# Side-chain substitutions in a minibinder against a C2 domain-containing protein

The site on this C2 domain-containing protein from Obtectomera poses a problem of mixed chemistry. It spans both helices and strands, and its nonpolar side chains lie among charged ones. A binder has to cover the former without burying the latter unpaired.

Target sequence: MPICCLPSGLYVGRSNTRQVAERRFGDVQAFLTSLFSLADEIAHSDLVYTFFHPLLRDQQDVEPQRRRGETTEPENSGSGSLKLSVQYASGVLSVLILHAQSLALTPQGLPPNPYVKVYLVPDPTKETKRKTRVLKRNSHPSFMEMLEYRLPMEVVVQRSLQATVWNYDSLQENQFLGGVVIPLNTLPLRQETVAWYPLEYIPR

The starting design is a three-helix minibinder of 75 residues: MVERLRKAVEEAHRLIDEFIESGDPAAKDDILAVGQGVVEVLTQFAPSNPQVAQLLDDFLDDMAHHMGRHLLRQE

Predicted starting complex, target first:
């Protein structure tokens, strides 16, 4: 029972809560402004200018089509990998979708518009379906999105985390880019588990 | 360059710790916004700098820890 219900409480929670939220927003904006200013400064540094010079960059490191042509691995259409975190605490299973890398290109040779779909399987009613936002044209997306499931531990350990990566297409069916299935009883759920998982074909 | 990025990451951790200490469930989105900004910047430099790539990997792990801590404070 919250103490804020006491009769003598000029509980300033509402006014202070809004003021605290506005301060957090201001602090975040100030930090991000400073951070992106630093990134711009580093990108334009004369000491490493050849590193970022468009001529040298175009010849060497930022031509994915040439890199694809130089790849000898048979995995050219790209299972890729997904970094995620799993932890159970306080009655909640937390799945943090962090980062993906080397996602397959579209048939047109463009980076995908990726998003991640998650289920705790078996899930016949699809009540555990969660999705990240769609990122645009990025084969190494940084999602940083947390998905939460309020479930008892005994339910969680009976299920598997299924994460699948898709290319969003507003006009056609979304392209499957790979997935991972992690039996949750194989993880030390009482502590965080952060890992890269190879993306593979998931049979339906 | 790397040291300046490390200091920015340290500032991110300090700010995130303040948000977690507030105990406000609504801070989750602010914590993630800070983290998303850091990841975006580190991703820009990681392909050409192994130390930045390592900093990015470490930071992603730390974000998982931060979110778990935030959850515990919500009790």
């Amino acid at each position: 029972m919250p103490i804020c219900c006491l009769p003598s409480g000029l509980y300033v929670g509402r006014s202070n809560t809004r003021q605290v939220a506005e301060r957090r927003f201001g602090d975040v904006q100030a930090f991000l402004t400073s951070l992106f200013s630093l990134a711009d400064e580093i990108a334009h540094s004369d000491l490493v200018y050849t590193f970022f010079h468009p001529l040298l960059r175009d010849q060497q490191d930022v031509e994915p089509q040439r890199r694809r042509g130089e790849t000898t691995e048979p995995e050219n259409s790209g299972s890729g990998s997904l970094k995620l975190s799993v932890q159970y605490a306080s009655g909640v299973l937390s799945v943090l979708i962090l980062h993906a890398q080397s996602l397959a290109l579209t048939p047109q040779g463009l980076p995908p518009n990726p998003y991640v779909k998650v289920y705790l399987v078996p899930d016949p009613t699809k009540e555990t379906k969660r999705k990240t936002r769609v990122l645009k044209r990025n084969s190494h997306p940084s999602f940083m999105e947390m998905l939460e499931y309020r479930l008892p531990m005994e339910v969680v350990v009976q299920r598997s985390l299924q994460a699948t990566v898709w290319n969003y297409d507003s006009l056609q069916e979304n392209q499957f880019l790979g997935g991972v299935v992690i039996p949750l009883n194989t993880l030390p759920l009482r502590q965080e588990t952060v890992a890269w998982y190879p993306l593979e074909y998931i049979p339906r | 360059m790397v040291e300046r990025l490390r200091k920015a990451v340290e500032e991110a951790h300090r700010l995130i710790d303040e948000f977690i200490e507030s105990g406000d469930p609504a801070a989750k989105d602010d914590i993630l916004a800070v983290g998303q900004g850091v990841v975006e910047v580190l991703t820009q430099f990681a392909p050409s700098n192994p130390q930045v790539a390592q900093l990015l990997d470490d930071f992603l792990d730390d974000m998982a820890h931060h979110m778990g801590r935030h959850l515990l404070r919500q009790e």

All structures and binding outcomes here are computed, not measured. Each mutant is made from the best design so far and compared with it.

## G35Q

The predicted effect of G35Q on binding is strongly unfavorable. Binder G35, in helix 2, only grazes target M144. Glutamine rests against that methionine, but binder K28 and M67 both lose target M146, among other shifts. The added bulk may disturb the fit against the strands, and glycine is retained.

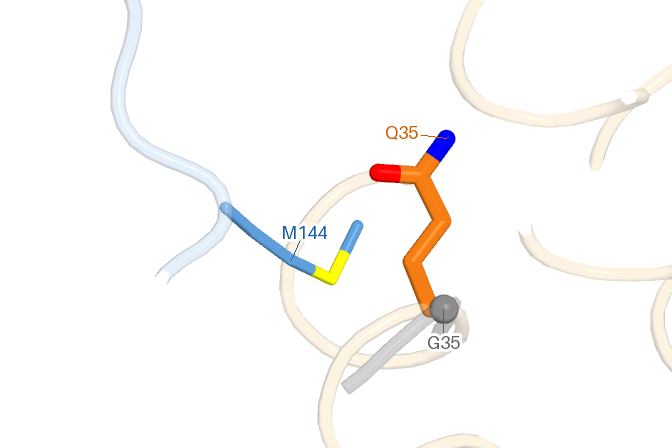
G35Q beside target M144, with the old side chain in gray, the new one in orange and the target's residues in blue. Throughout, dashed lines are the polar contacts of just the one model drawn; the text counts only contacts that most of the models share.

## L60K

Mutant L60K, modelled against the target, shows a loss in affinity. In helix 3, binder L60 lies against target K83, L98 and H99. Lysine hydrogen-bonds to target H99, H140 and S142, but gives up K83 and L98, and the salt bridge from binder D57 to target K83 disappears. The new polar bonds apparently do not repay these losses.

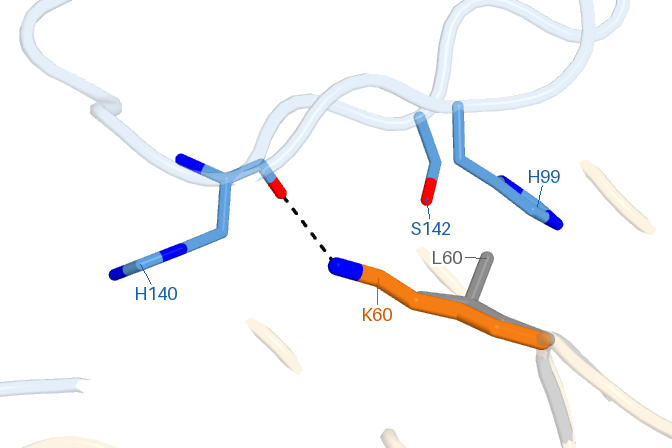
L60K with target H99, H140 and S142, the old binder superimposed on the new pose.

## V34K

It seems that V34K, placed in the best design so far, is highly unfavorable to predicted binding. Binder V34, in helix 2, sits against target V28 and F31. The mutant cannot be placed reliably, so its contacts are unknown. Burying a charge in this nonpolar patch is a plausible cause.

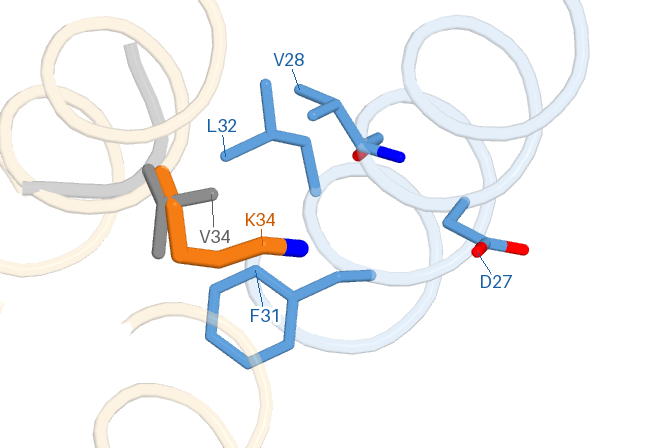
V34K laid onto the earlier design's pose, with target D27, V28, F31 and L32.

## A26D

The A26D mutant's computed affinity is roughly maintained. Both alanine and aspartate at this helix 2 position only skim target R24, so the new negative charge gains no salt bridge. Binder K28 loses target M146, which suggests that this contact alone matters little. The starting design remains the best so far.

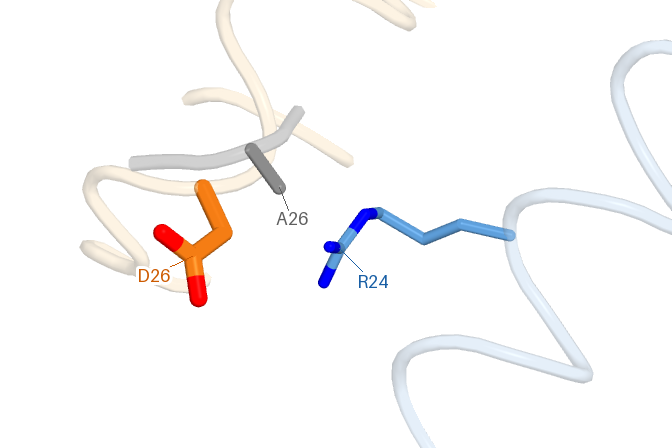
A26D near target R24.

## V41A

If V41A is engineered into this binder, the target is expected to find it a much looser partner. Binder V41, in helix 2, nestles among target L35, F36 and A39. No dependable pose emerges for the mutant, but alanine is probably too small to fill this hydrophobic space.

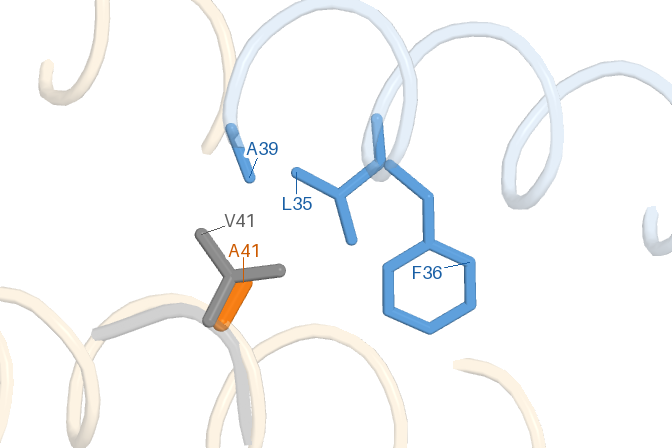
V41A superimposed on the earlier design's pose, with target L35, F36 and A39.

## F45Y

The prediction for F45Y gives its effect on binding as very unfavorable. Binder F45, in helix 2, covers target A39, I42 and A43. Tyrosine adds only a hydroxyl, which may be poorly accommodated at the ring's tip. The mutant's placement is too uncertain to confirm this.

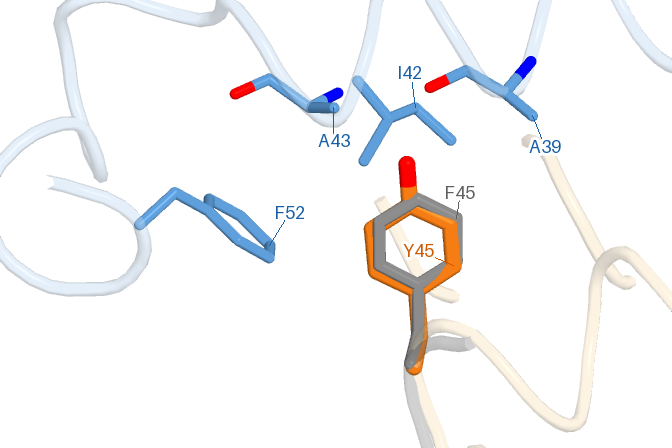
F45Y laid onto the earlier design's pose, with target A39, I42, A43 and F52.

## A64L

Mutant A64L, assessed against the target, shows a large loss in predicted affinity. Binder A64, in helix 3, touches target V194, and leucine reaches target L98 as well. However, binder K28 and L32 lose target M146 and M144, respectively, and binder D57 loses a backbone hydrogen bond to target K83. The larger side chain may prop the binder away from the strands.

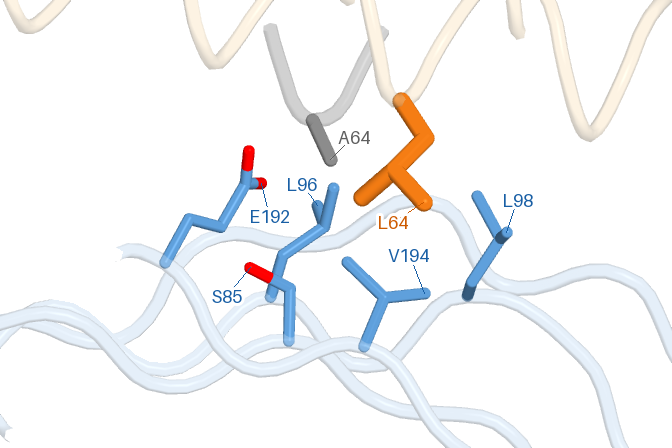
A64L among target S85, L96, L98, E192 and V194.

## A12M

A12M, placed in the best design so far, seems inconsequential for modelled binding. Either side chain at this helix 1 position contacts target F31. Changes elsewhere appear to offset each other: binder L32 gains target M146, for example, while binder E11 loses target F31. The substitution is not carried forward.

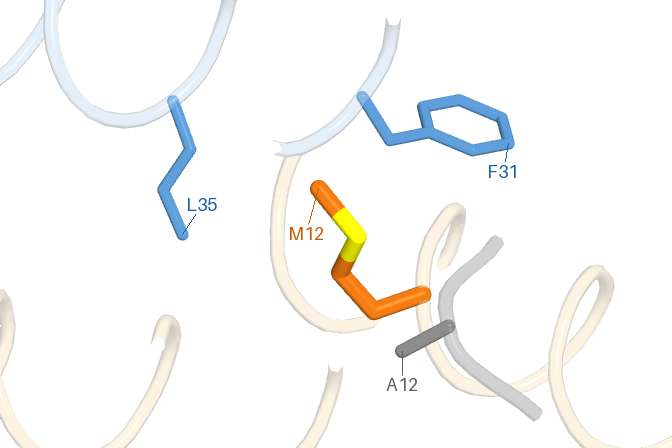
A12M beside target F31 and L35.

## M63D

The M63D mutant's predicted affinity decreases sharply. Binder M63, in helix 3, lies against target M144, which aspartate hardly reaches. The binder shifts on the target, and its K28 and L32 lose their contacts with target M146 and M144. A short, charged side chain is probably a poor match for this methionine surface.

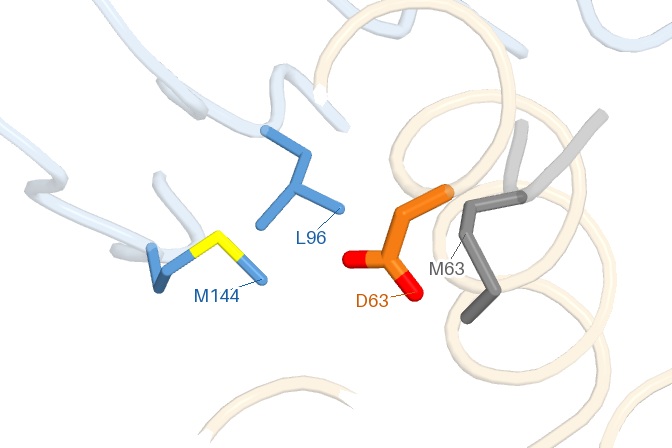
M63D with target L96 and M144.

## M63L

With M63L engineered in, the binder is predicted to be a looser partner, though the loss is smaller than with aspartate. Leucine preserves the contact with target M144, yet binder K28 and L32 again lose the target's methionines. Hydrophobicity alone seems insufficient, and the flexible, unbranched chain of binder M63 may fit better.

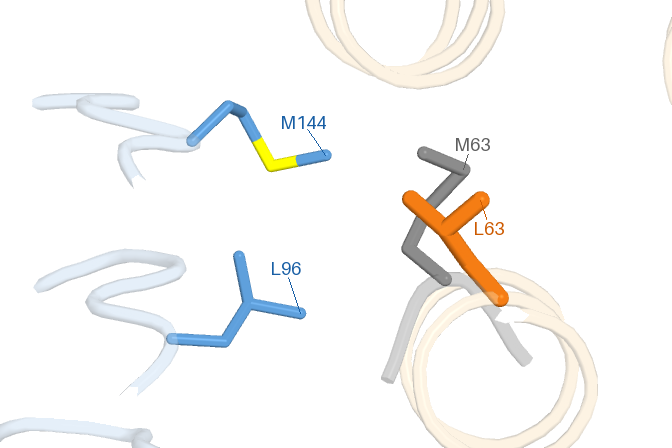
M63L with target L96 and M144.

## Q36N

The computed effect of Q36N on binding is favorable. Binder Q36, in helix 2, hydrogen-bonds to the backbone of target F143 and M144 and rests on M144. In this model, asparagine keeps only the packing, while binder L60 trades target K83 for M144. The shorter amide may let the surfaces settle together, although the contacts do not clearly explain the gain. Q36N is carried forward.

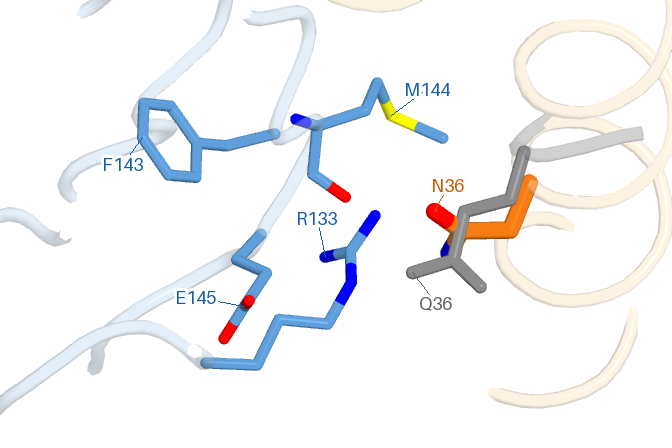
Q36N with target R133, F143, M144 and E145.

## D57E

Mutant D57E, modelled in the Q36N background, shows essentially no change in affinity. Both acids at this helix 3 position form a salt bridge with target K83, and the longer glutamate adds a hydrogen bond to target W196. That bond may only repay the cost of ordering a more flexible side chain. Aspartate stays.

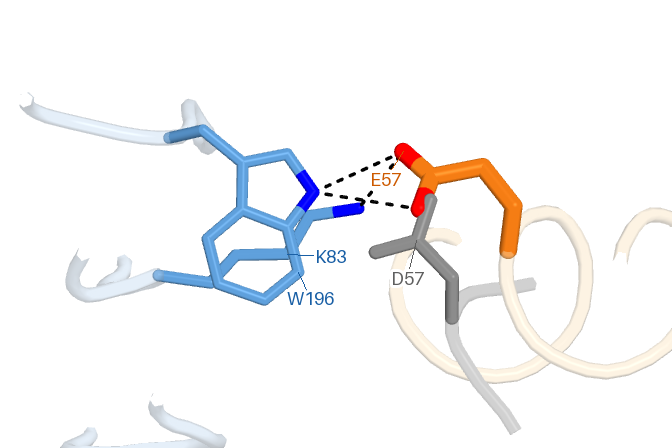
D57E with target K83 and W196.

## L60F

It seems that L60F, added to the best design so far, is favorable to predicted binding. Phenylalanine keeps leucine's contacts with target L98, H99 and M144 and extends to S142. Farther along the binder, M67 gains target L96, L71 gains target A89, and E75 forms a backbone hydrogen bond to target S90, although some other contacts lapse. The broad ring plausibly covers the strands more fully, without the charge that lysine brings. Q36N/L60F becomes the best design so far.

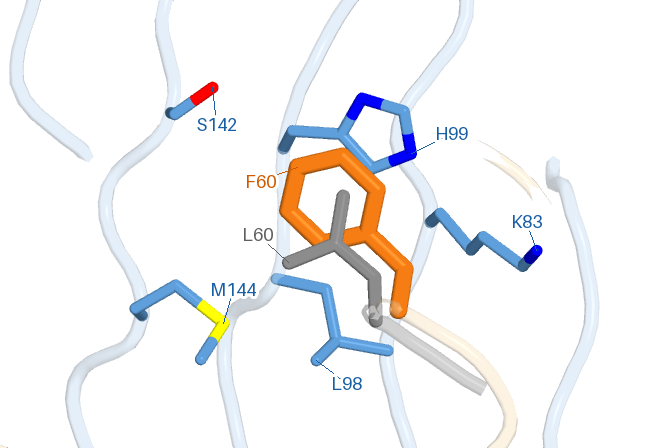
L60F among target K83, L98, H99, S142 and M144.

## L71N

The L71N mutant's modelled affinity is about the same. Binder L71, late in helix 3, contacts target Q87 and A89 and makes a backbone hydrogen bond to target S90. Asparagine replaces these with a hydrogen bond to target Q87, and binder G68 bonds to the same residue through its backbone. The exchange appears even, and leucine is kept.

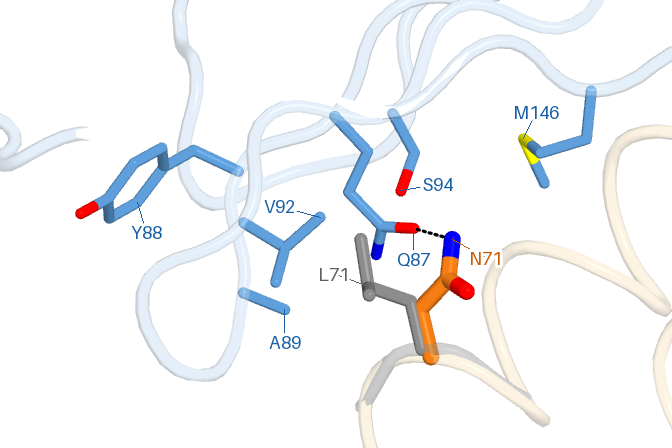
L71N with target Q87, Y88, A89, V92, S94 and M146.

## F19L

If F19L is introduced, the target is expected to find the binder a largely unchanged partner. Leucine at this helix 1 position meets target R24 and V28 just as phenylalanine does, though a few contacts elsewhere drop out. An aromatic ring seems unnecessary here, but the substitution is not adopted.

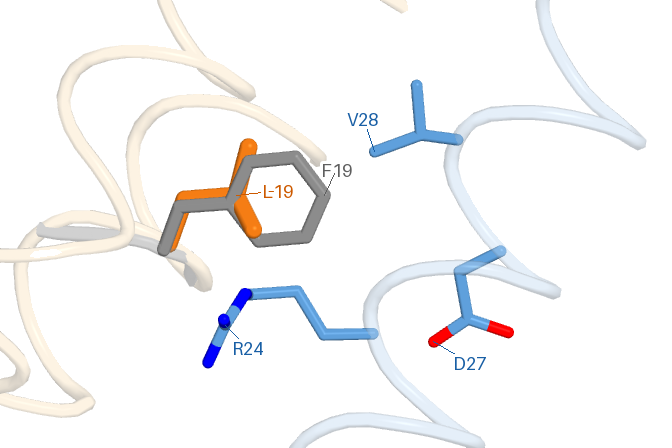
F19L beside target R24, D27 and V28.

## F45W

The prediction for F45W puts its effect on binding near zero. Tryptophan covers target A39, I42 and A43 as phenylalanine does, and adds a hydrogen bond to target D46. Since a larger ring with a polar group is tolerated, the tyrosine penalty probably reflects its particular hydroxyl more than size or polarity in general. Phenylalanine is retained.

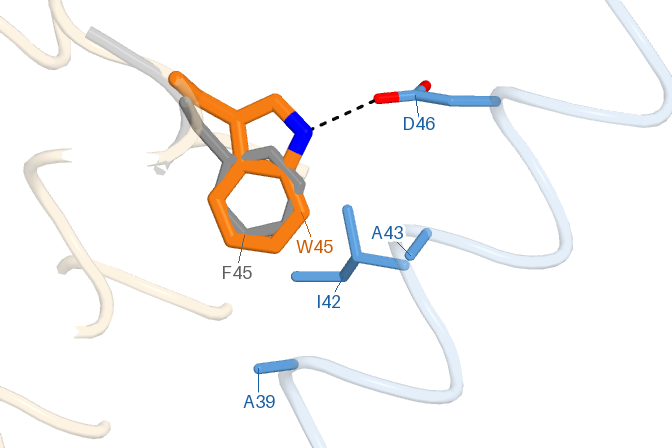
F45W with target A39, I42, A43 and D46.

## V34L

Mutant V34L, evaluated against the target, shows no appreciable change in computed affinity. Leucine keeps valine's contacts with target V28 and F31, while binder L15 loses target D27. Taken with V34K, this suggests that the position accepts some extra nonpolar bulk but not a positive charge. Valine stays.

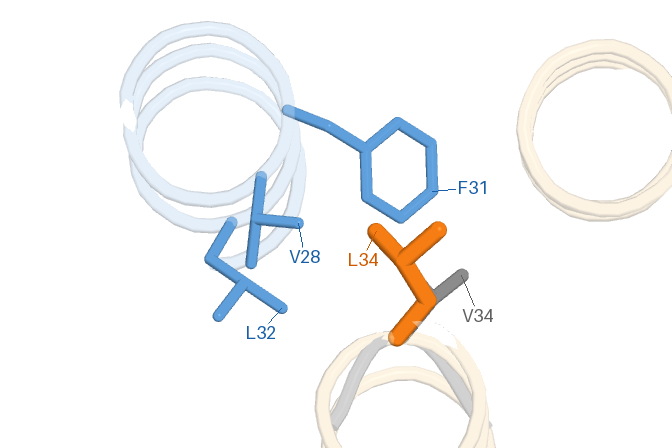
V34L against target V28, F31 and L32.

## A26Y

A26Y, placed in the best design so far, appears inconsequential for predicted binding and is not kept. Like alanine, tyrosine scarcely meets target R24. Binder K28 and L71 lose some packing against the strands at no evident cost. As with aspartate, the result fits a position on the rim of the interface.

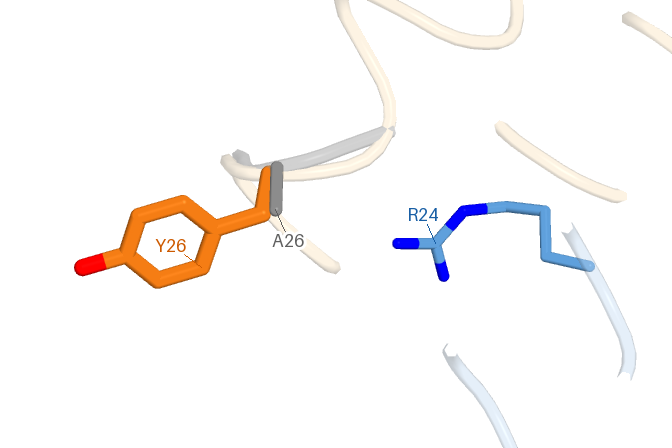
A26Y near target R24.

## The resulting design

The best design overall is Q36N/L60F, which is predicted to bind far better than the starting design.

Final sequence: MVERLRKAVEEAHRLIDEFIESGDPAAKDDILAVGNGVVEVLTQFAPSNPQVAQLLDDFFDDMAHHMGRHLLRQE

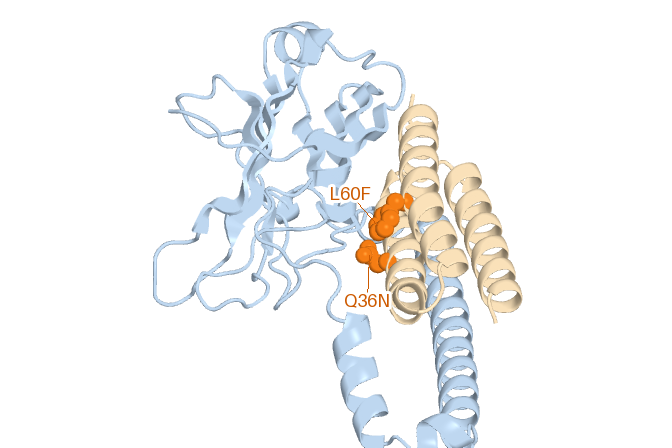
The whole final complex, with the target in pale blue, the binder in pale orange and the substituted binder side chains N36 and F60 as orange spheres.

## What the target wants from a binder

On the target's helices, the predictions favor nonpolar side chains over V28, F31, L35, F36, A39, I42 and A43. Binder position 34 takes valine or leucine, position 41 prefers valine to alanine, and position 45 takes phenylalanine or tryptophan. Binder position 19 accepts either phenylalanine or leucine.

On the strands, the predictions favor a close fit around target L98 and M144. The preferred binder residues are an aromatic F60 and a flexible M63, with small side chains at G35 and A64. The short amide of binder N36 is preferred to glutamine, and in the final model it hydrogen-bonds to the backbone of target M144.

Salt bridges to target R24, E41, K83 and E148 accompany this packing, but added hydrogen bonds do not reliably raise predicted affinity, and the substitutions tried at binder positions 12, 26, 57 and 71 make little difference. In the binder, the predictions favor avoiding lysine at 34 or 60, aspartate or leucine at 63, added bulk at 35 or 64, alanine at 41 and tyrosine at 45.